Client: Which surface does the binder cover on this target, a response regulatory domain-containing protein from Bacteria candidate phyla?

The target sequence is: MSKILMIEDDIMLAQMYQRKLEENGLSVKLAYSGTEGLAEAQMEKPDLILLDIMMPKMNGFDVLKRLKENIILKEIPVIVLTALTQDSDREESKKLGAVDYLIKSDFTPGQIIDKIQKYLK

The starting minibinder is: MSDLEIQIKILKQIKKELKQILKNGFNNERSKIILIKLSARTQQLMIEYFSPEFAKEYLKLIKKAKKKKSDSDFEKLIEFVDKKLEEIKKELQ

This is the structural model for those sequences.
């Protein structure tokens, strides 16, 4: 069973994605902050990380950078799933090592689940 | 938690954030951040937990309110949310 860590400060939204991913046979751990997310990534060593870069207190780009600077964690694919629509944010995520950048408003929840699953096969 | 209880929680949070925007005005960084988060998050939650008809109308109203940035458009959106809240609370009783 593939293990996902989702780093998302909106509790209701995170729980909605967790429910949908678990209905598709995936194991999902939630972290509601960047600091919690970095700690959980180290403990859980998930197969995939879903990261919202628009979080309070800790810049999501800093989270992504720290994940990719860690010699063990850098091998874990990171998908950015965020409200930010600017090309500059997308390009920064790519430069920092994200494997994909999904804008929440471009997709239904089901479409987002389908895109995530392509990285777990 | 039941689907109706989840719907109430979502709508209450939306209403709270909309009132914050009205109180603080539209031309500050905090309101701008709230609007971005509100639109993206509520689109996902609306599609998942509400009827297609309600979700479509809500998304149309918030898109208009974001574009026009007027008190009256946000007040109409709050009223729309309040009507749904009252309906759901009656069903839950």
């Amino acid at each position: 069973m593939s293990k996902i860590l989702m780093i998302e400060d909106d509790i209701m939204l995170a729980q909605m994605y967790q429910r949908k991913l678990e209905e598709n046979g995936l194991s999902v751990k939630l972290a509601y902050s960047g600091t919690e997310g970095l700690a959980e990534a180290q403990m859980e060593k998930p197969d995939l990380i879903l990261l919202d870069i628009m979080m309070p207190k800790m810049n999501g780009f800093d989270v992504l950078k720290r994940l990719k600077e860690n010699i063990i964690l850098k091998e874990i694919p990171v998908i950015v799933l965020t409200a930010l629509t600017q090309d500059s944010d997308r390009e920064e995520s790519k430069k920092l090592g994200a494997v994909d950048y999904l804008i929440k408003s471009d997709f239904t929840p089901g479409q987002i689940i389908d895109k995530i699953q392509k990285y777990l096969k | 938690m039941s689907d109706l209880e989840i719907q109430i929680k979502i709508l209450k949070q939306i209403k709270k954030e909309l009132k914050q925007i009205l109180k603080n005005g539209f031309n500050n960084e905090r309101s701008k951040i709230i609007l971005i988060k509100l639109s993206a998050r509520t689109q996902q939650l609306m599609i998942e937990y509400f009827s297609p008809e309600f979700a479509k109308e809500y998304l149309k109203l918030i898109k208009k309110a974001k574009k026009k940035k007027s008190d009256s458009d946000f007040e109409k959106l709050i009223e729309f949310v309040d009507k749904k809240l009252e309906e759901i609370k009656k069903e839950l009783q």

Consultant: It covers a helical face carrying the target's M12, L13, M16, Y17 and K20, nearby loops bearing D9, D10, M54 and A83, and the stretch from K104 to P109. The binder's second helix makes most of the contact. All structures and outcomes here are computed, not measured.

Client: What does R41Y do to the binder?

Consultant: Predicted binding is far weaker. R41 lies in the second helix, against the target's L13, and forms a salt bridge with D10. Tyrosine removes that charge and may fit poorly, but no reliable complex emerges to show this.

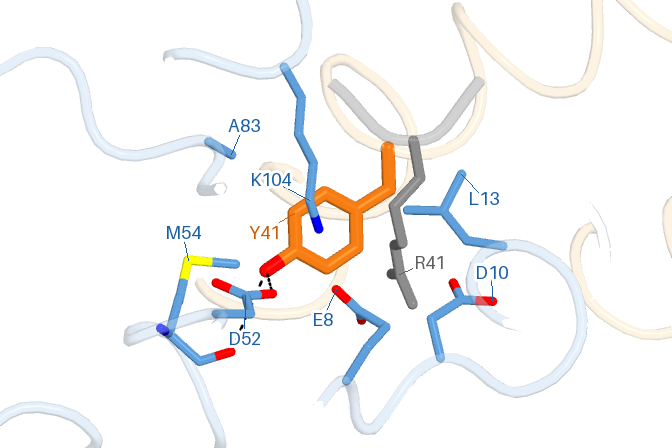
R41Y near the target's D10 and L13, with the old side chain gray, the new one orange and target residues blue. The close-ups each come from a single predicted structure, whose polar contacts are dashed; the discussion ignores those that don't recur across predictions.

Client: And I10Y/E48G?

Consultant: That design ranks far lower, with no dependable placement. The first-helix I10 touches the target's M12, while the second-helix E48 lies along M16 and pairs with K20. Glycine gives up those contacts and favors helices poorly, though either change could be responsible.

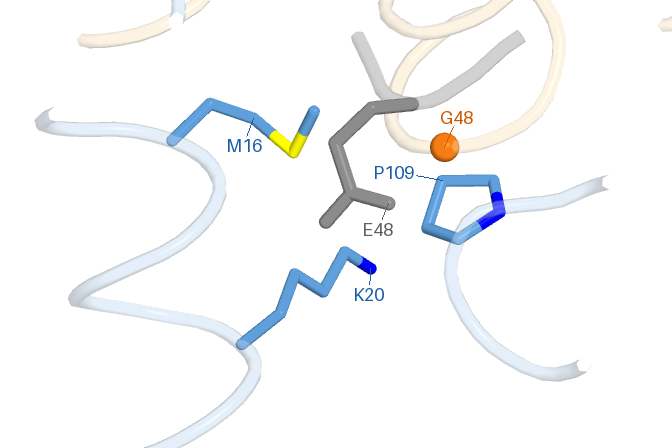
E48G with the target's M16, K20 and P109.

Client: How does K9N/Y49T fare?

Consultant: The predicted effect is strongly negative. The binder's K9 rests on the target's M12, and Y49 on M16. Shorter side chains may fail to reach these methionines, but the new binding mode is uncertain.

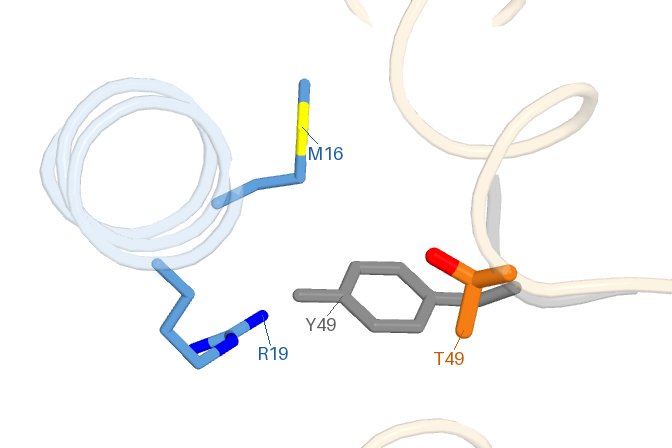
Y49T beside the target's M16 and R19.

Client: What about I33F/Y49K?

Consultant: It is expected to reduce affinity sharply, leaving the arrangement unresolved. The binder's I33 contacts the target's M54, and Y49 covers M16. Lysine near the target's R19 might be unfavorable, but I33F could matter too.

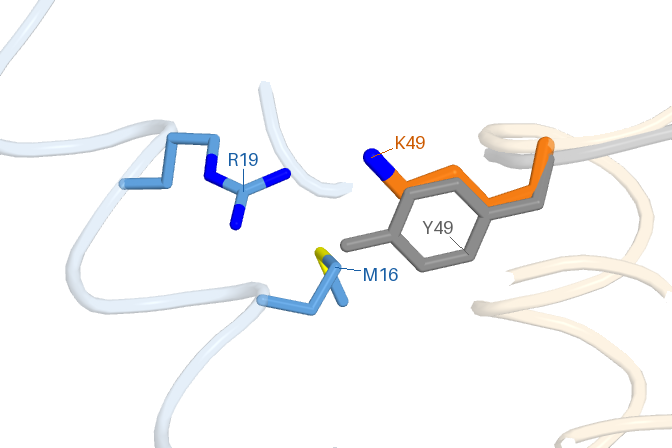
Y49K beside the target's M16 and R19.

Client: What happens with R41S/E48P?

Consultant: The pair is predicted to destabilize the complex severely, and no convincing fit appears. It removes the binder's salt bridges to D10 and K20, and proline can disrupt a helix. This design alone cannot separate those effects.

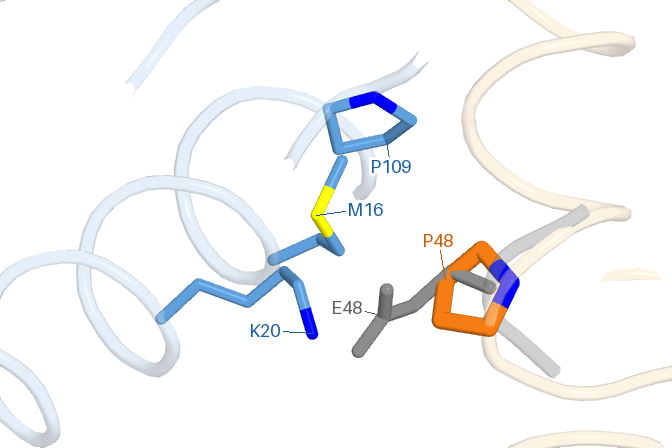
E48P with the target's M16, K20 and P109.

Client: And L45R?

Consultant: It ranks far below the start, still the best design so far. The binder's L45 nestles among the target's M12, L13 and M16. Burying a charge there is probably costly, although arginine's placement is unknown.

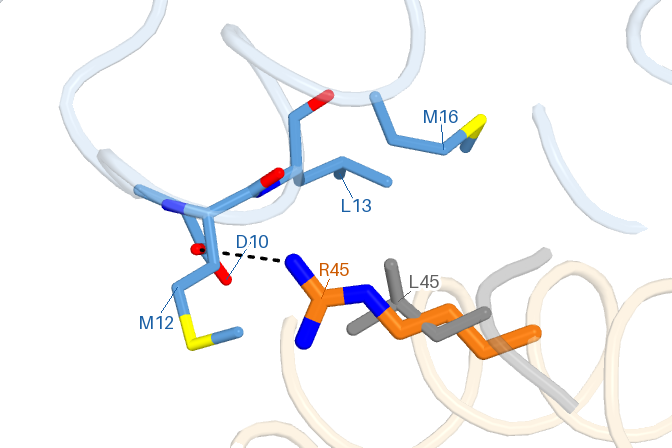
L45R among the target's D10, M12, L13 and M16.

Client: What does R41S do alone?

Consultant: Predicted binding is much stronger, making this the best design so far. Serine keeps the contact with the target's L13 and replaces the D10 salt bridge with a hydrogen bond. Given the tyrosine result, I infer that this spot prefers a small side chain. The comparison also implicates proline in the R41S/E48P loss.

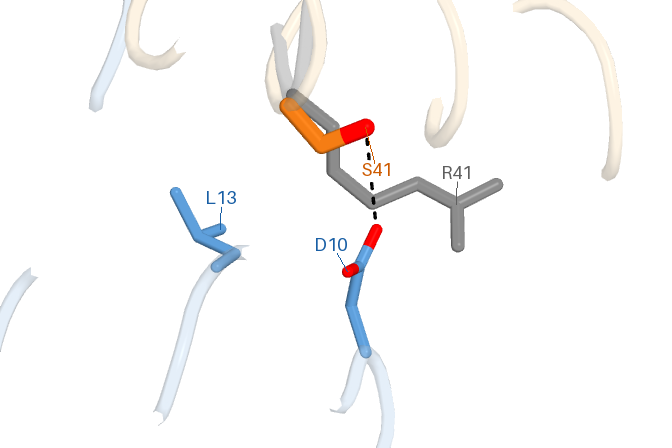
R41S beside the target's D10 and L13.

Client: With R41S carried forward, what about K37Y?

Consultant: The predicted effect is heavily negative, with no trustworthy arrangement. The binder's K37 now forms salt bridges with the target's E8, D9 and D52, touches M54 and hydrogen-bonds to its backbone. Neutral tyrosine presumably cannot satisfy this acidic cluster.

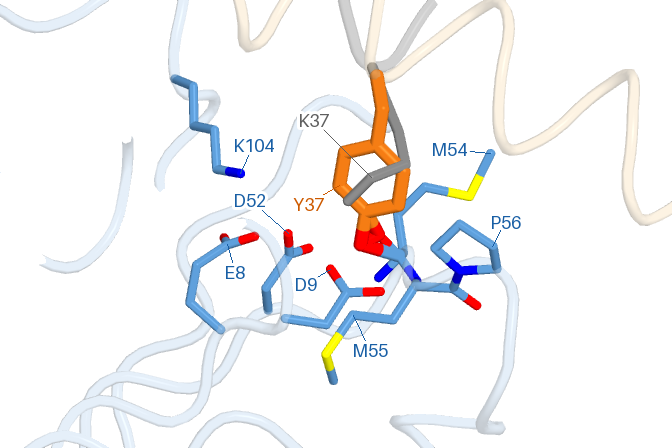
K37Y near the target's E8, D9, D52 and M54.

Client: How about I36L?

Consultant: It ranks about level and is not kept. This second-helix residue still meets the target's M54 and now also reaches A83, with no evident benefit.

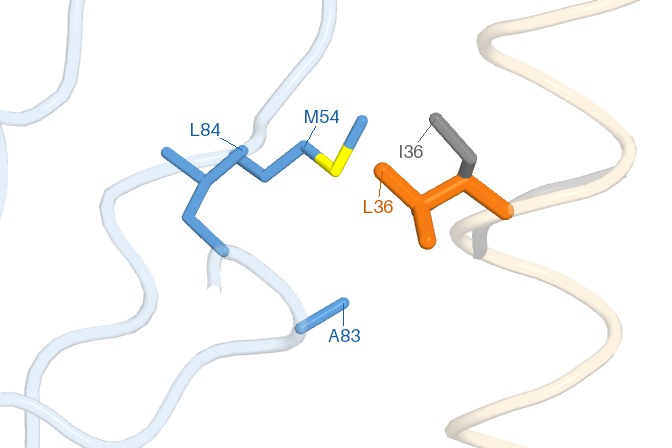
I36L with the target's M54, A83 and L84.

Client: And A40M/E48V?

Consultant: Together they are expected to reduce affinity greatly. The binder's A40 sits against the target's A83 and K104; methionine also reaches S105, while the binder's Q43 loses S105 and Q44 loses its F107 backbone bond. That suggests crowding. However, V48 also gives up the salt bridges to R19 and K20, keeping only M16, so neither change is isolated.

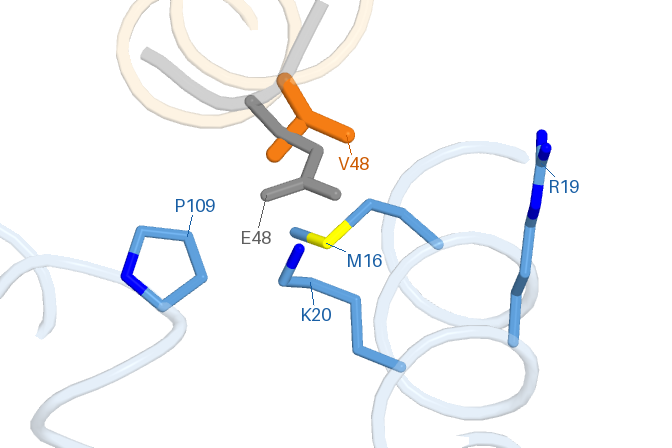
E48V with the target's M16, R19 and K20.

Client: What comes of K37N/L45V?

Consultant: Predicted binding is much weaker. N37 loses the acidic cluster and M54, only grazing the target's D10. V45 retains L13 but loses M12 and M16. Both look too short, and N37 lacks the charge, though their separate costs are unknown.

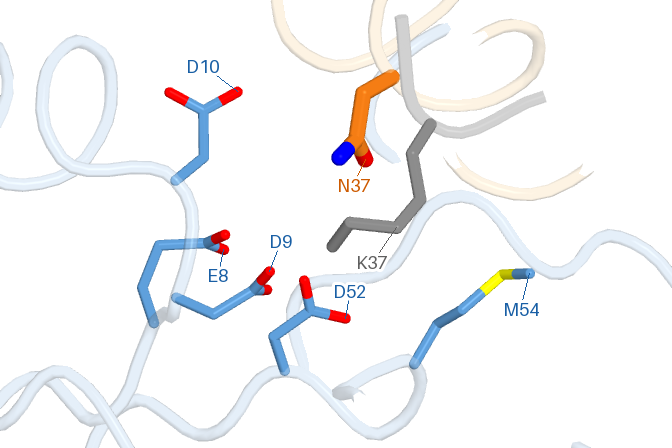
K37N near the target's E8, D9, D10, D52 and M54.

Client: What about I36M?

Consultant: The predicted effect is neutral, so isoleucine stays. Like leucine, methionine touches the target's M54 and A83. The position seems tolerant of similarly sized hydrophobic residues.

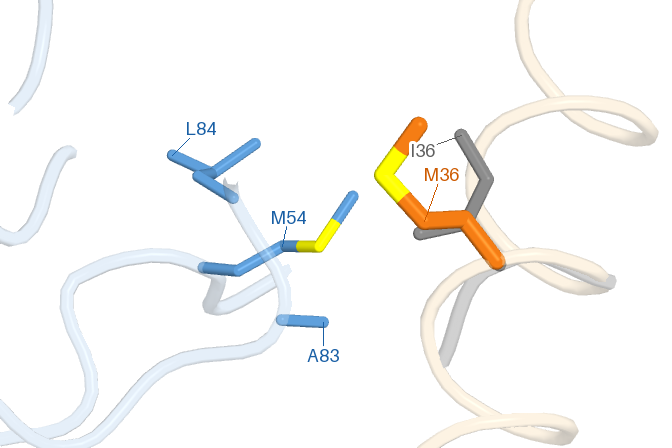
I36M with the target's M54, A83 and L84.

Client: And Q44H?

Consultant: It ranks lower. Like glutamine, histidine lies against the target's L13, Y17 and P109 and hydrogen-bonds to Y17 and the K104 and F107 backbone. It even adds packing against K104, so its own contacts don't explain the drop. Elsewhere, the binder's E48 and Y49 lose their bonds to R19, perhaps through a small shift.

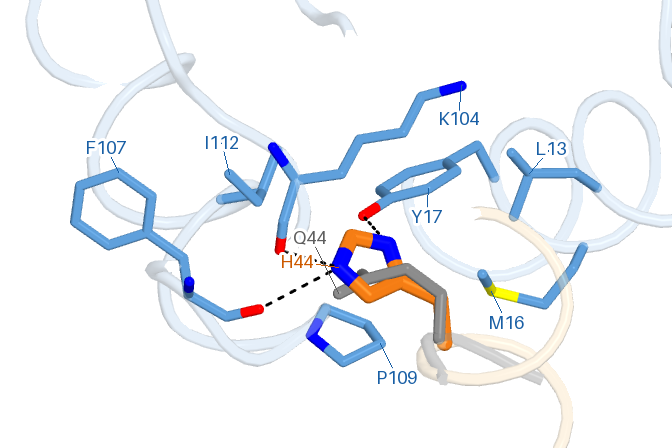
Q44H among the target's L13, Y17, K104, F107 and P109.

Client: How does Q43H fare?

Consultant: It is predicted to stabilize the complex, and joins R41S in the best design so far. The binder's Q43 touches the target's S105 and hydrogen-bonds to its backbone. Histidine stays against S105 and bonds to the F107 backbone, possibly because its ring suits that stretch's shape.

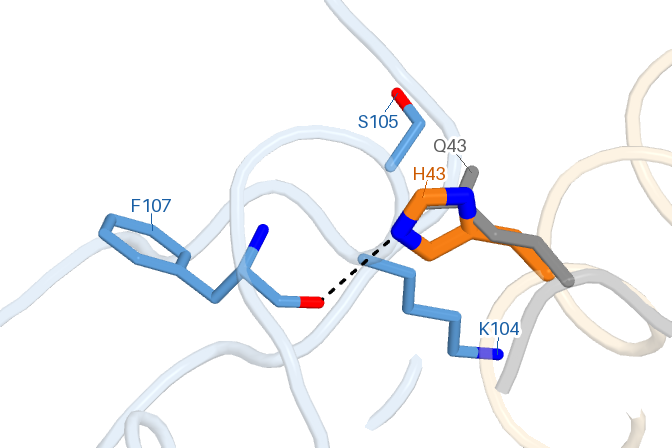
Q43H beside the target's K104, S105 and F107.

Client: What about I6L?

Consultant: Predicted binding is essentially unchanged, and the change is dropped. In the first helix, I6 only brushes the target's M12 and R19, and leucine makes no lasting contact. This position appears peripheral.

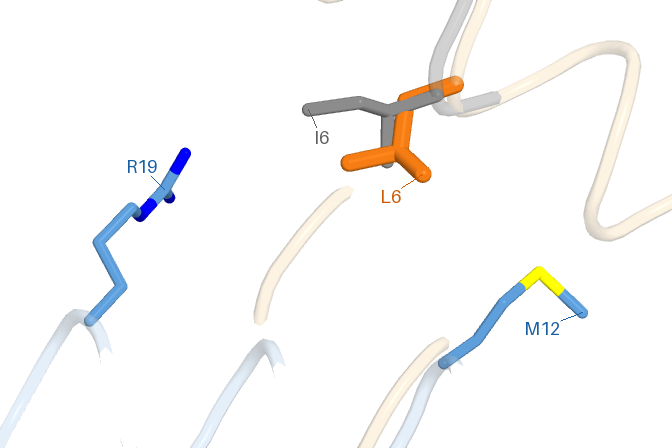
I6L near the target's M12 and R19.

Client: And Q13R/E48F?

Consultant: The pair is expected to enhance affinity and enters the best design so far. The first-helix Q13 has no regular partner, whereas R13 forms a salt bridge with the target's D10, which S41 stops hydrogen-bonding. F48 trades the K20 salt bridge for packing across M16, R19 and K20. Its ring plausibly suits the methionine and those long hydrocarbon stems, but either change could supply the gain.

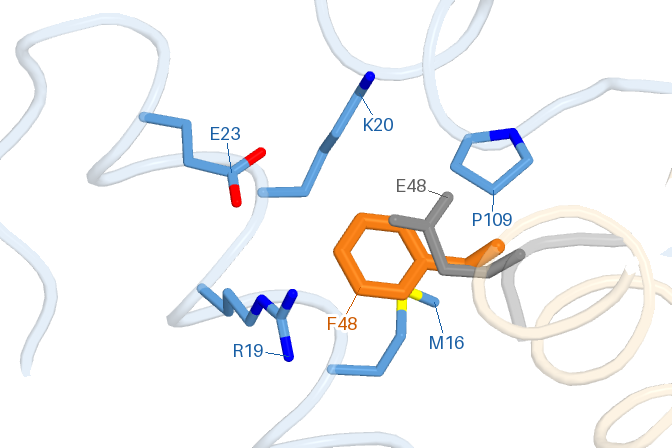
E48F with the target's M16, R19, K20 and E23.

Client: What does Q7A do?

Consultant: It ranks about the same and is not adopted. Neither residue at this first-helix position holds a contact with the target. Some contacts shift elsewhere, with no net predicted effect.

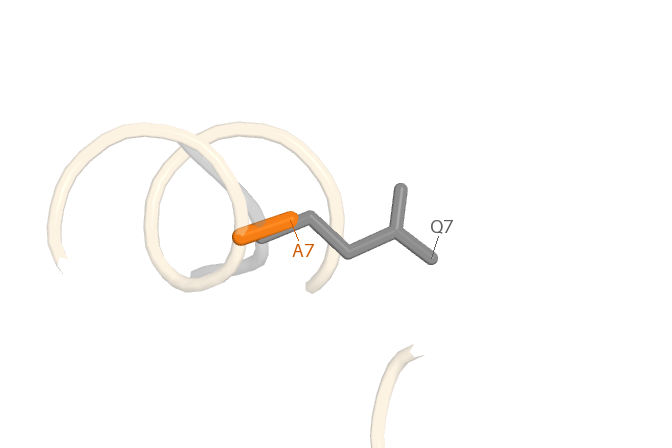
Q7A, with no target residue close enough to be drawn.

Client: Which design is best overall?

Consultant: Q13R/R41S/Q43H/E48F, which ranks far above the start and has a confidently predicted interface.

Its sequence is: MSDLEIQIKILKRIKKELKQILKNGFNNERSKIILIKLSASTHQLMIFYFSPEFAKEYLKLIKKAKKKKSDSDFEKLIEFVDKKLEEIKKELQ

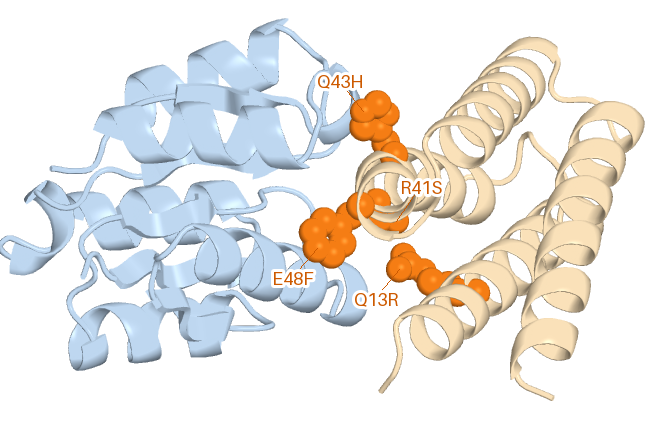
The final complex, with the target pale blue, the binder pale orange and side chains that differ from the start as orange spheres.

Client: So what does this target want from a binder?

Consultant: The predictions favor a helix with lysine at binder position 37, facing the acidic cluster around the target's D9, and leucine at 45, among M12, L13 and M16. They favor small serine at 41, with histidine at 43 and glutamine at 44 bonding to the target's backbone from K104 to F107.

With less certainty, since these are changed only in pairs, they favor alanine at 40, tyrosine at 49 over M16, and arginine at 13 by D10 together with phenylalanine at 48. Position 36 accepts isoleucine, leucine or methionine, and the changes at 6 and 7 matter little.

They argue against losing the charge at 37, placing a charge at 45, large side chains at 41, histidine at 44 and proline at 48. Bulk at 40, and glycine or valine at 48, are also suspect.